# A nanobody at the helical face and strand of BolA

The starting design is a nanobody modelled with its CDR3 along a strand of the target, the DNA-binding transcriptional regulator BolA from Pseudomonadota. Its other loops and framework rest against the neighbouring helical surface. All structures and effects here come from computer prediction, and real binding may differ.

Target sequence: MSLQQQIENKINGAFDVTFMQMENESHMHSGPAQESHFKLTLVSPAFEGMNKVKRHQAVYKALAEEMPLFHALALHTYSPSEWEEKPTVAASPLCQGGSKA

Starting nanobody: QVQLVESGGGLVQAGGSLRLSCAASGATSGLIMMTWFRQAPGKEREFVAAVVWSDGSTTYLPSVKGRFTISRDNAKNTVYLQMSSLKPEDTAVYYCGGLEGISPDGDVLRFYWGQGTQVTVSS

The two are predicted to dock like this:
């Protein structure tokens, strides 16, 4: 099981997940010397009324065993209310309109 | 850029206590969370405790909850692990870890860890 799959499994077990996207970004740039760079986008009702510090806290608690295994993790956390109002993510070129239920 | 140095390990009898220290130095302004984790011979690395820097909230491995206390000294950028009621199964190398926010937009997290300190609990 890849580290990405381990992280996804832990997140699914710890949160009510409305949407999750996990990307391996280790190869994107010849920038910093980071070799294992992941991006996690996570939408959960658990984040309603919760500030970013609290959201990140909840994520690291869910990933306590995986924390020493990755080099860097980019977190993009949203409540469902924020997700519906964030057209940049919901209206990406692959998504036709953010409120299309 | 962040250096973490553990100390306070040693040999202790079962039922005894130890206090571990972890001093953070270097560019520490971005530290979000400090952790302790441990590795016993032949076993995988195991999370022990964490403290969030901004609000002081803590998380513990269930098997150490009530016996271990993580705390911090903001002025010294130092984290402690007070271990009580120690058992032989607590024998391990204990590592201090630090979670840092490192990107200009504040959303990228990086994990650092030290060289470890040995804790041995004899019966």

Residues are numbered sequentially along each chain, not by an antibody scheme. In CDR3, Asp107 and Leu109 form backbone hydrogen bonds with target Leu75 and Leu73, respectively, and Asp107 makes a salt bridge with target Lys52. Binder Leu99 and Phe111 lie against target Met67, and binder Arg110 against target His71. Binder Met33, Thr59, Phe47 and Arg45 meet target Tyr60, Lys61, Ala64 and Pro68, in that order.

Every substitution is in the binder. Each mutant is made from, and compared with, the reference: the best design so far, initially the starting one.

## CDR2 beside the helical face

What does Ser57→His do in CDR2?

Result: Predicted binding is unchanged. Serine only grazes target Gln57, whereas histidine rests on target Lys61. Binder Ser54 and Asp55 gain hydrogen bonds to Gln57, but binder Arg45 leaves target Pro68, so gains and losses may cancel.

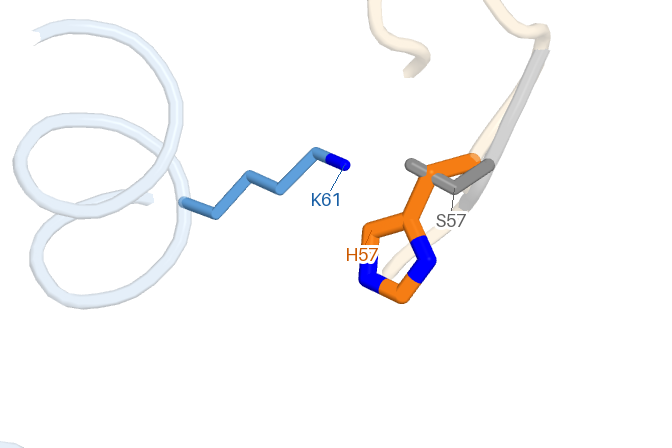
Ser57→His near target Lys61, with the old binder laid onto the new pose; the old side chain is gray, the new one orange and the target blue. Only one of the repeated predictions is pictured each time, with dashes for its possible hydrogen bonds; the description keeps to bonds found in a majority of the models.

How does Val52→Tyr fare in the same loop?

Result: The score is about the same. Valine lightly touches target Val53, Gln57 and Tyr60, while tyrosine settles against Gln57. There is apparently room for a ring, but no reward.

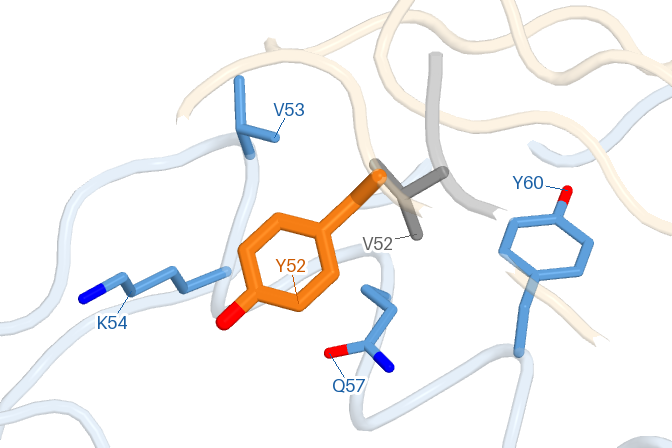
Val52→Tyr with target Val53, Lys54, Gln57 and Tyr60.

## CDR3 and the surrounding loops

What follows from Arg110→Pro in CDR3?

Result: The mutant is inferior by the score. Arginine lies against target His71, and with proline the complex cannot be placed reliably. Proline restricts the backbone and lacks an amide hydrogen, which may disturb the adjacent strand pairing.

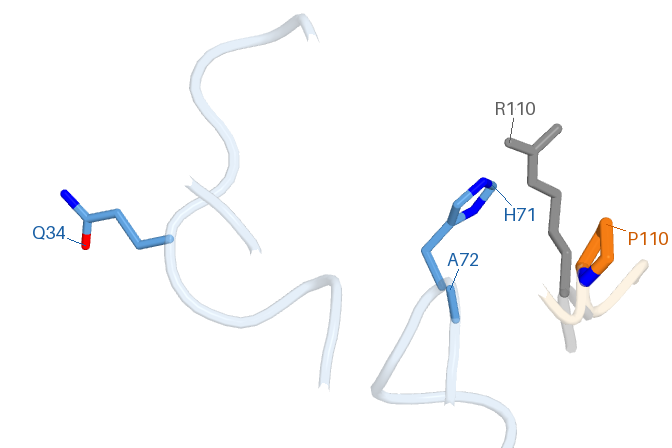
Arg110→Pro with target Gln34, His71 and Ala72.

What happens with Asp55→Asn, Ile102→Arg and Phe111→Leu together?

Result: Predicted affinity is lower, with no dependable pose. In the reference, Asp55 brushes target Gln57, Ile102 has no lasting contact, and Phe111 covers target Met67 and Pro68. The loss cannot be assigned to any one substitution.

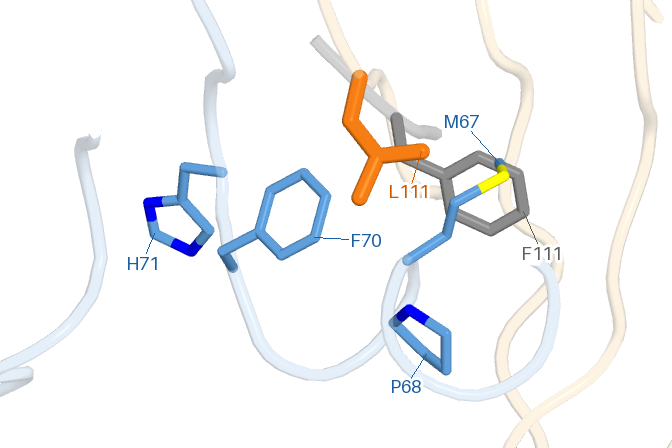
Phe111→Leu with target Met67, Pro68, Phe70 and His71.

And with Asp107→Glu, Arg110→Lys and Phe111→Gly, all in CDR3?

Result: Predicted binding holds level. Glutamate keeps the salt bridge to target Lys52 and the backbone bond to Leu75, and reaches target His56. Lysine scarcely meets target His71, while glycine trades the ring's packing for a backbone bond to that histidine. The pose shifts, and new contacts such as binder Met33 on target Ala64 may compensate for the missing ring.

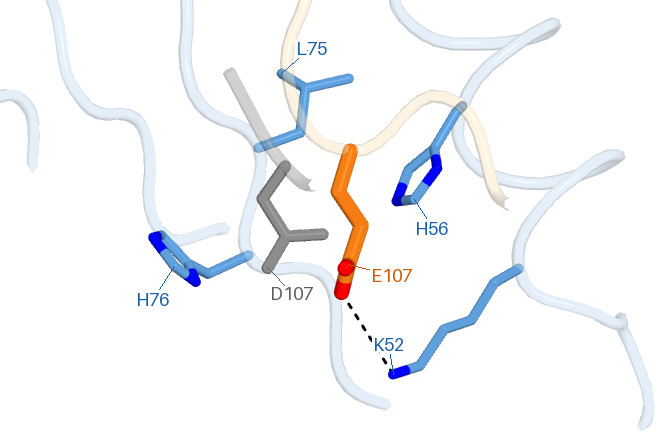
Asp107→Glu with target Lys52, His56, Leu75 and His76.

## Around Tyr60, Lys61 and the strand

How does CDR1 respond to Met33→Val?

Result: Predicted binding is reduced, and the pose becomes uncertain. Methionine lies on target Tyr60, and a short, branched valine probably cannot reach across that ring in the same way.

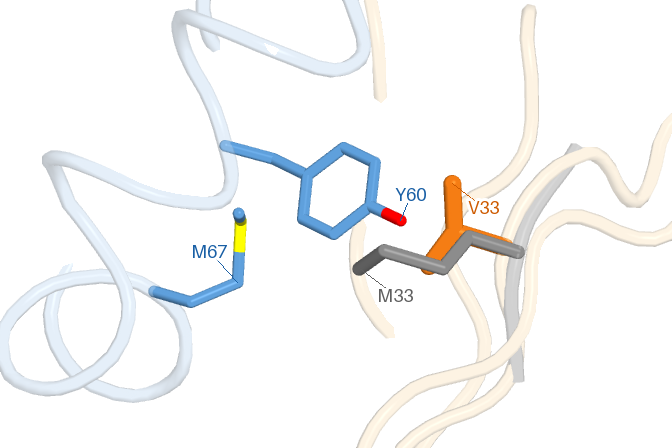
Met33→Val with target Tyr60 and Met67, the mutant laid onto the earlier pose.

What is the effect of Thr59→Tyr in CDR2?

Result: The mutant is comparable by the score. Tyrosine keeps threonine's contact with target Lys61 and adds Ala64. The binder shifts, bringing its Val52 against Lys61 and its Asp55 into a salt bridge with it, yet the extra contacts bring no advantage.

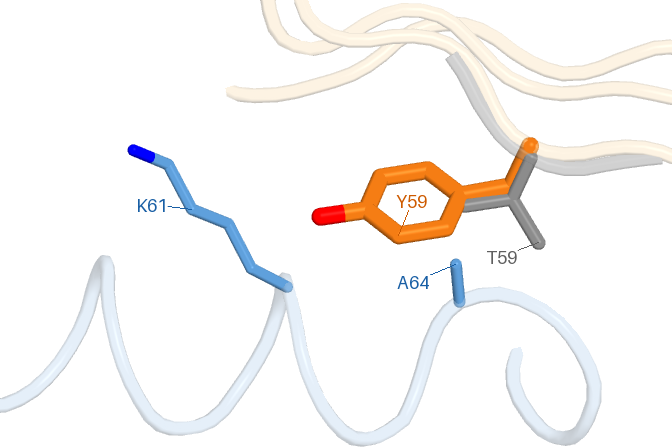
Thr59→Tyr with target Lys61 and Ala64, the old binder laid onto the new pose.

What comes of combining Ser57→Thr, Leu99→Gln and Ile102→Phe?

Result: Predicted affinity is lower, and no trustworthy pose emerges. Ser57 and Ile102 make little or no contact in the reference, whereas Leu99 sits on target Met67. A polar amide at that nonpolar spot is a plausible cause, though it is not tested alone.

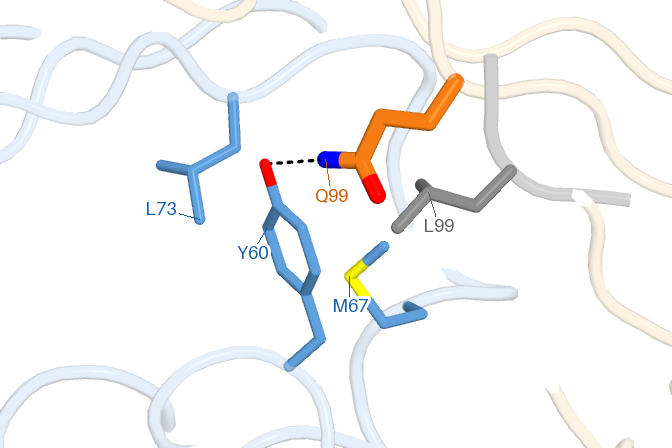
Leu99→Gln with target Tyr60, Met67 and Leu73.

What about Asp55→Glu, Asp107→Asn and Arg110→Tyr?

Result: This combination is inferior by the score and lacks a reliable pose. It alters a faint contact with target Gln57, removes the charge facing target Lys52 and replaces the side chain on target His71. Their separate effects cannot be read from this mutant.

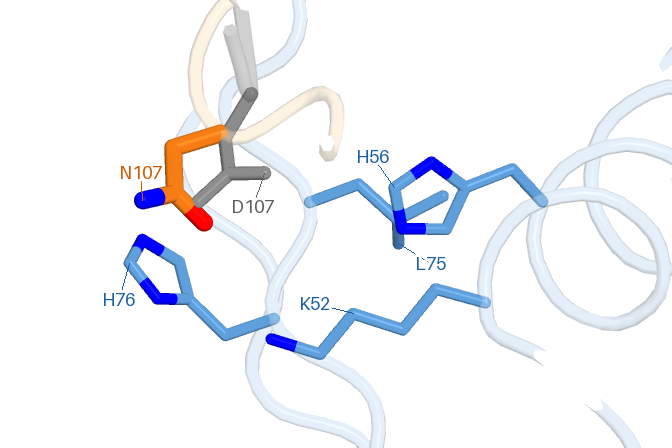
Asp107→Asn with target Lys52, His56, Leu75 and His76.

What does Ile102→Val do in CDR3?

Result: Predicted binding is unchanged. Neither side chain holds a steady contact with BolA, which may be why trimming it matters little. A new hydrogen bond from binder Ser54 to target Gln57 brings no evident benefit.

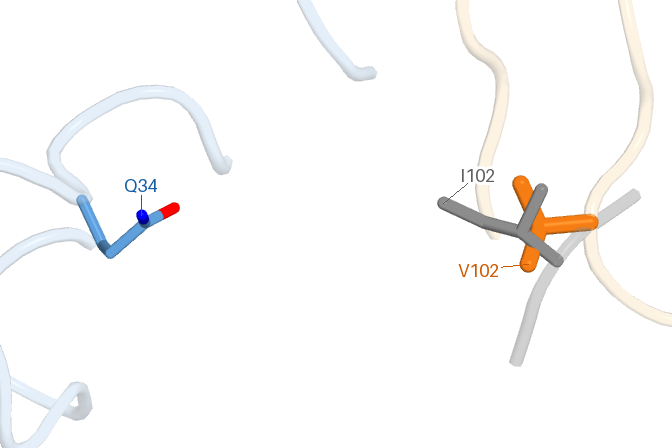
Ile102→Val with target Gln34.

What does Ile32→Val do in CDR1?

Result: Predicted affinity is much higher, and this mutant becomes the reference. Isoleucine has no stable contact, but valine sits against target Tyr60. Binder Met33, Phe37 and Val52 gain packing on target Ala64, Glu65 and Lys61, respectively. Binder Arg45 leaves target Pro68, and Asp107 loses its salt bridge. Removing one methyl group seems to let the nanobody seat better along the helix.

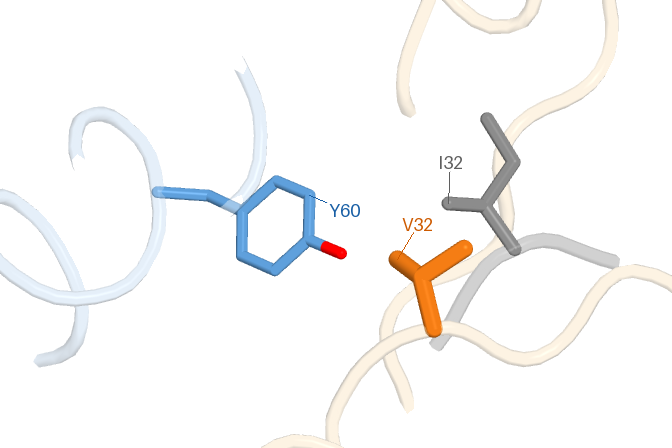
Ile32→Val with target Tyr60.

How does Leu109→Phe fare in the paired stretch of CDR3?

Result: The mutant is superior by the score and is carried forward. Leucine touches target Tyr60, Met67 and Leu75. Phenylalanine exchanges Met67 for His56 and keeps the backbone bond to target Leu73. Binder Asp107 regains its salt bridge to target Lys52, the backbone of binder Asp105 bonds to that lysine, and binder Val108 meets target Ala74, although binder Val52 leaves Tyr60. The broad ring probably fills the space between helix and strand more fully.

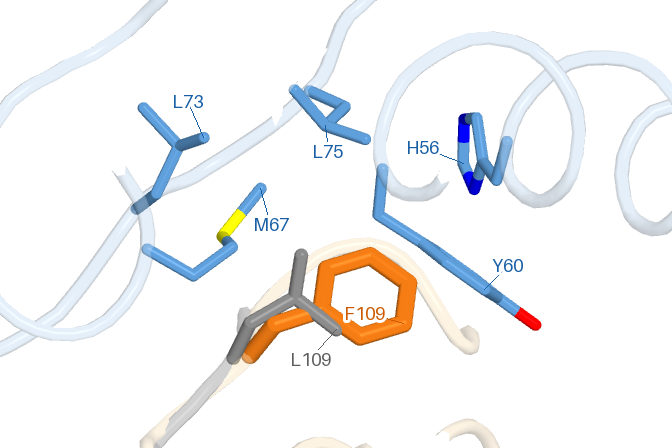
Leu109→Phe with target His56, Tyr60, Met67, Leu73 and Leu75.

## Polar contacts at the rim

What follows from Ser57→Asp in CDR2?

Result: Predicted affinity is similar. Serine now hydrogen-bonds to target Lys61, and aspartate replaces this with packing and a salt bridge. The cost of shedding water from the charges may offset their attraction.

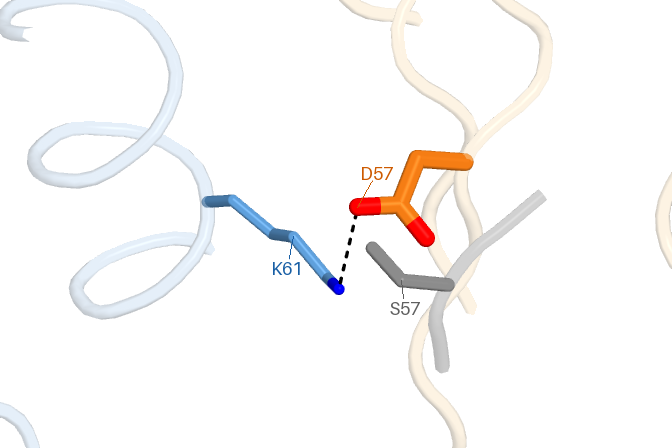
Ser57→Asp with target Lys61.

What does Arg110→Tyr do on its own?

Result: Predicted binding is reduced. Arginine only skims target His71 in this reference, while tyrosine presses on His71 and Ala72. Other contacts appear too, including binder Met33 on target Met67, but framework Phe37 and Trp113 lose their packing on target Glu65 and Pro68. The ring may gain its local fit at the framework's expense.

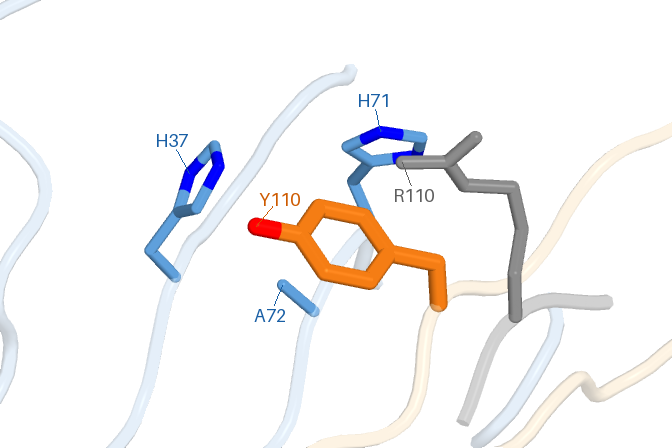
Arg110→Tyr with target His37, His71 and Ala72.

And Asp107→Asn on its own?

Result: The score is essentially unchanged. The salt bridge to target Lys52 goes, as does the bond from binder Asp105 to that lysine. Asparagine keeps the backbone pairing with target Leu75 and adds a side-chain bond to its backbone, suggesting that a neutral polar group can serve here.

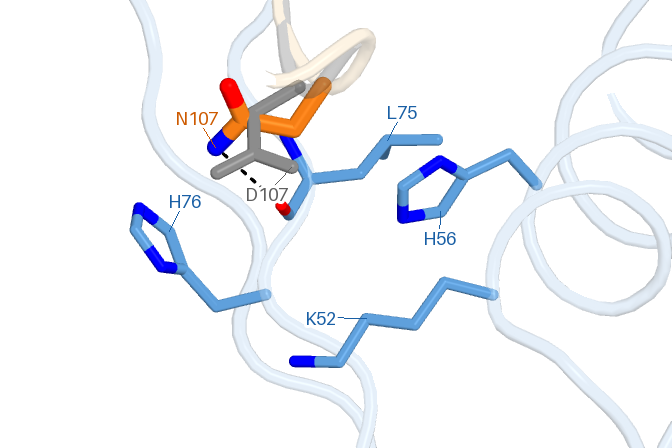
Asp107→Asn with target Lys52, His56, Leu75 and His76.

What is the effect of Asp105→Glu in CDR3?

Result: Predicted binding stays about level. The backbone bond to target Lys52 fades to a light touch, and binder Asp107 loses its salt bridge. These links seem individually dispensable or offset by something the contacts do not show.

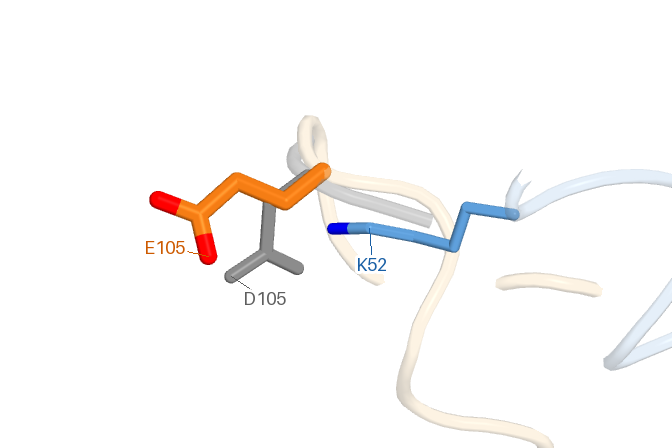
Asp105→Glu with target Lys52.

How does Thr58→Ser fare in CDR2?

Result: Predicted affinity is unchanged. Both side chains only graze target Lys61, so threonine's methyl group appears to contribute little.

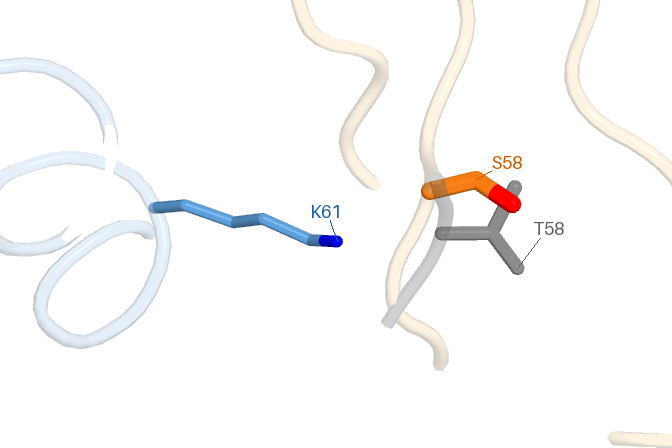
Thr58→Ser with target Lys61.

What happens with Asp55→Asn, Gly101→Ala and Asp107→Asn together?

Result: Predicted binding is improved, and the mutant becomes the reference. At position 55, a hydrogen bond to target Gln57 dwindles to a slight touch. Position 101 has no steady contact before or after. Asn107 replaces the salt bridge to target Lys52 with a hydrogen bond and stays paired with Leu75. Binder Val52 and Ser57 gain packing on target Tyr60 and Lys61, respectively. Alanine might stiffen CDR3, but no single substitution can be credited, and Asp107→Asn alone is neutral.

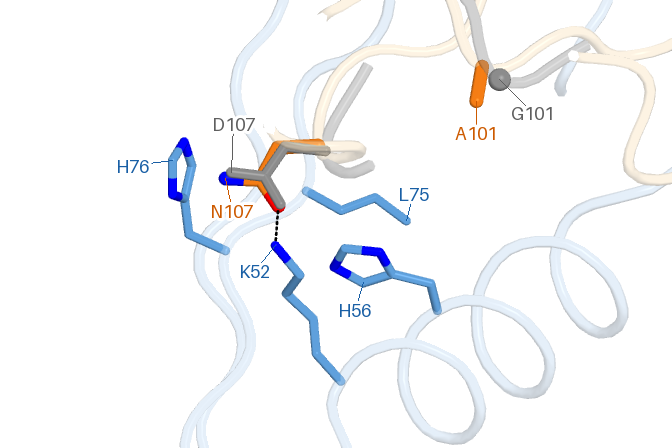
Asp107→Asn and Gly101→Ala with target Lys52, His56, Leu75 and His76.

What does Asn107→Gly do?

Result: The mutant is inferior by the score. The backbone bond to target Leu75 survives, but the side-chain bond to target Lys52 disappears. Binder Asp105 also loses Lys52, and binder Thr59 leaves target Lys61. Glycine offers no polar side chain and may loosen the loop.

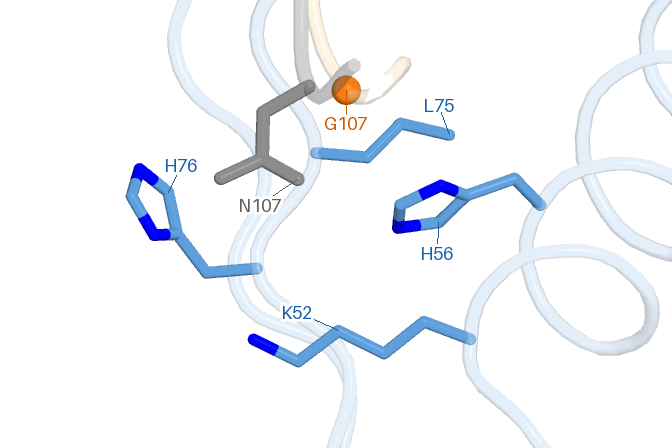
Asn107→Gly with target Lys52, His56, Leu75 and His76.

## The whole interface

The best design carries Ile32→Val, Asp55→Asn, Gly101→Ala, Asp107→Asn and Leu109→Phe. Its predicted affinity is much higher than that of the starting design, and its interface is modelled with confidence.

Final nanobody: QVQLVESGGGLVQAGGSLRLSCAASGATSGLVMMTWFRQAPGKEREFVAAVVWSNGSTTYLPSVKGRFTISRDNAKNTVYLQMSSLKPEDTAVYYCGGLEAISPDGNVFRFYWGQGTQVTVSS

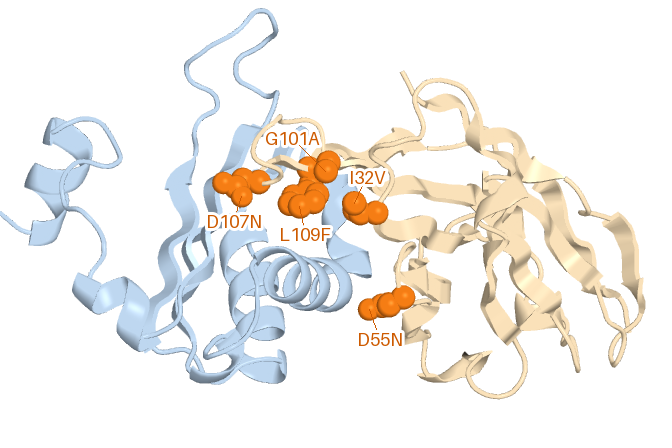
The final complex, with the target pale blue, the binder pale orange and the side chains that differ from the start as orange spheres.

What does BolA want from a binder? The predictions favor close nonpolar packing around target Tyr60: valine at binder position 32, methionine at 33 and phenylalanine at 109, which also reaches target His56 and Leu75. Binder Leu99 joins this cluster and touches target Met67. Binder Phe37, Phe47, Phe111 and Trp113 cover the patch formed by target Ala64, Glu65, Met67 and Pro68, although one shifted mutant manages without Phe111.

Along the strand, the favored designs pair the backbone of binder positions 107 and 109 with target Leu75 and Leu73. Position 107 suits a polar side chain able to reach target Lys52, and it need not be charged. CDR2 tolerates varied side chains near target Gln57 and Lys61, but added bulk or salt bridges there bring no predicted gain.

The predictions argue against valine at binder position 33, glycine at 107, and proline or tyrosine at 110. A polar residue at 99 is also suspect, though seen only in combination. Overall, they favor a snug fit around Tyr60 over simply adding contacts at the rim.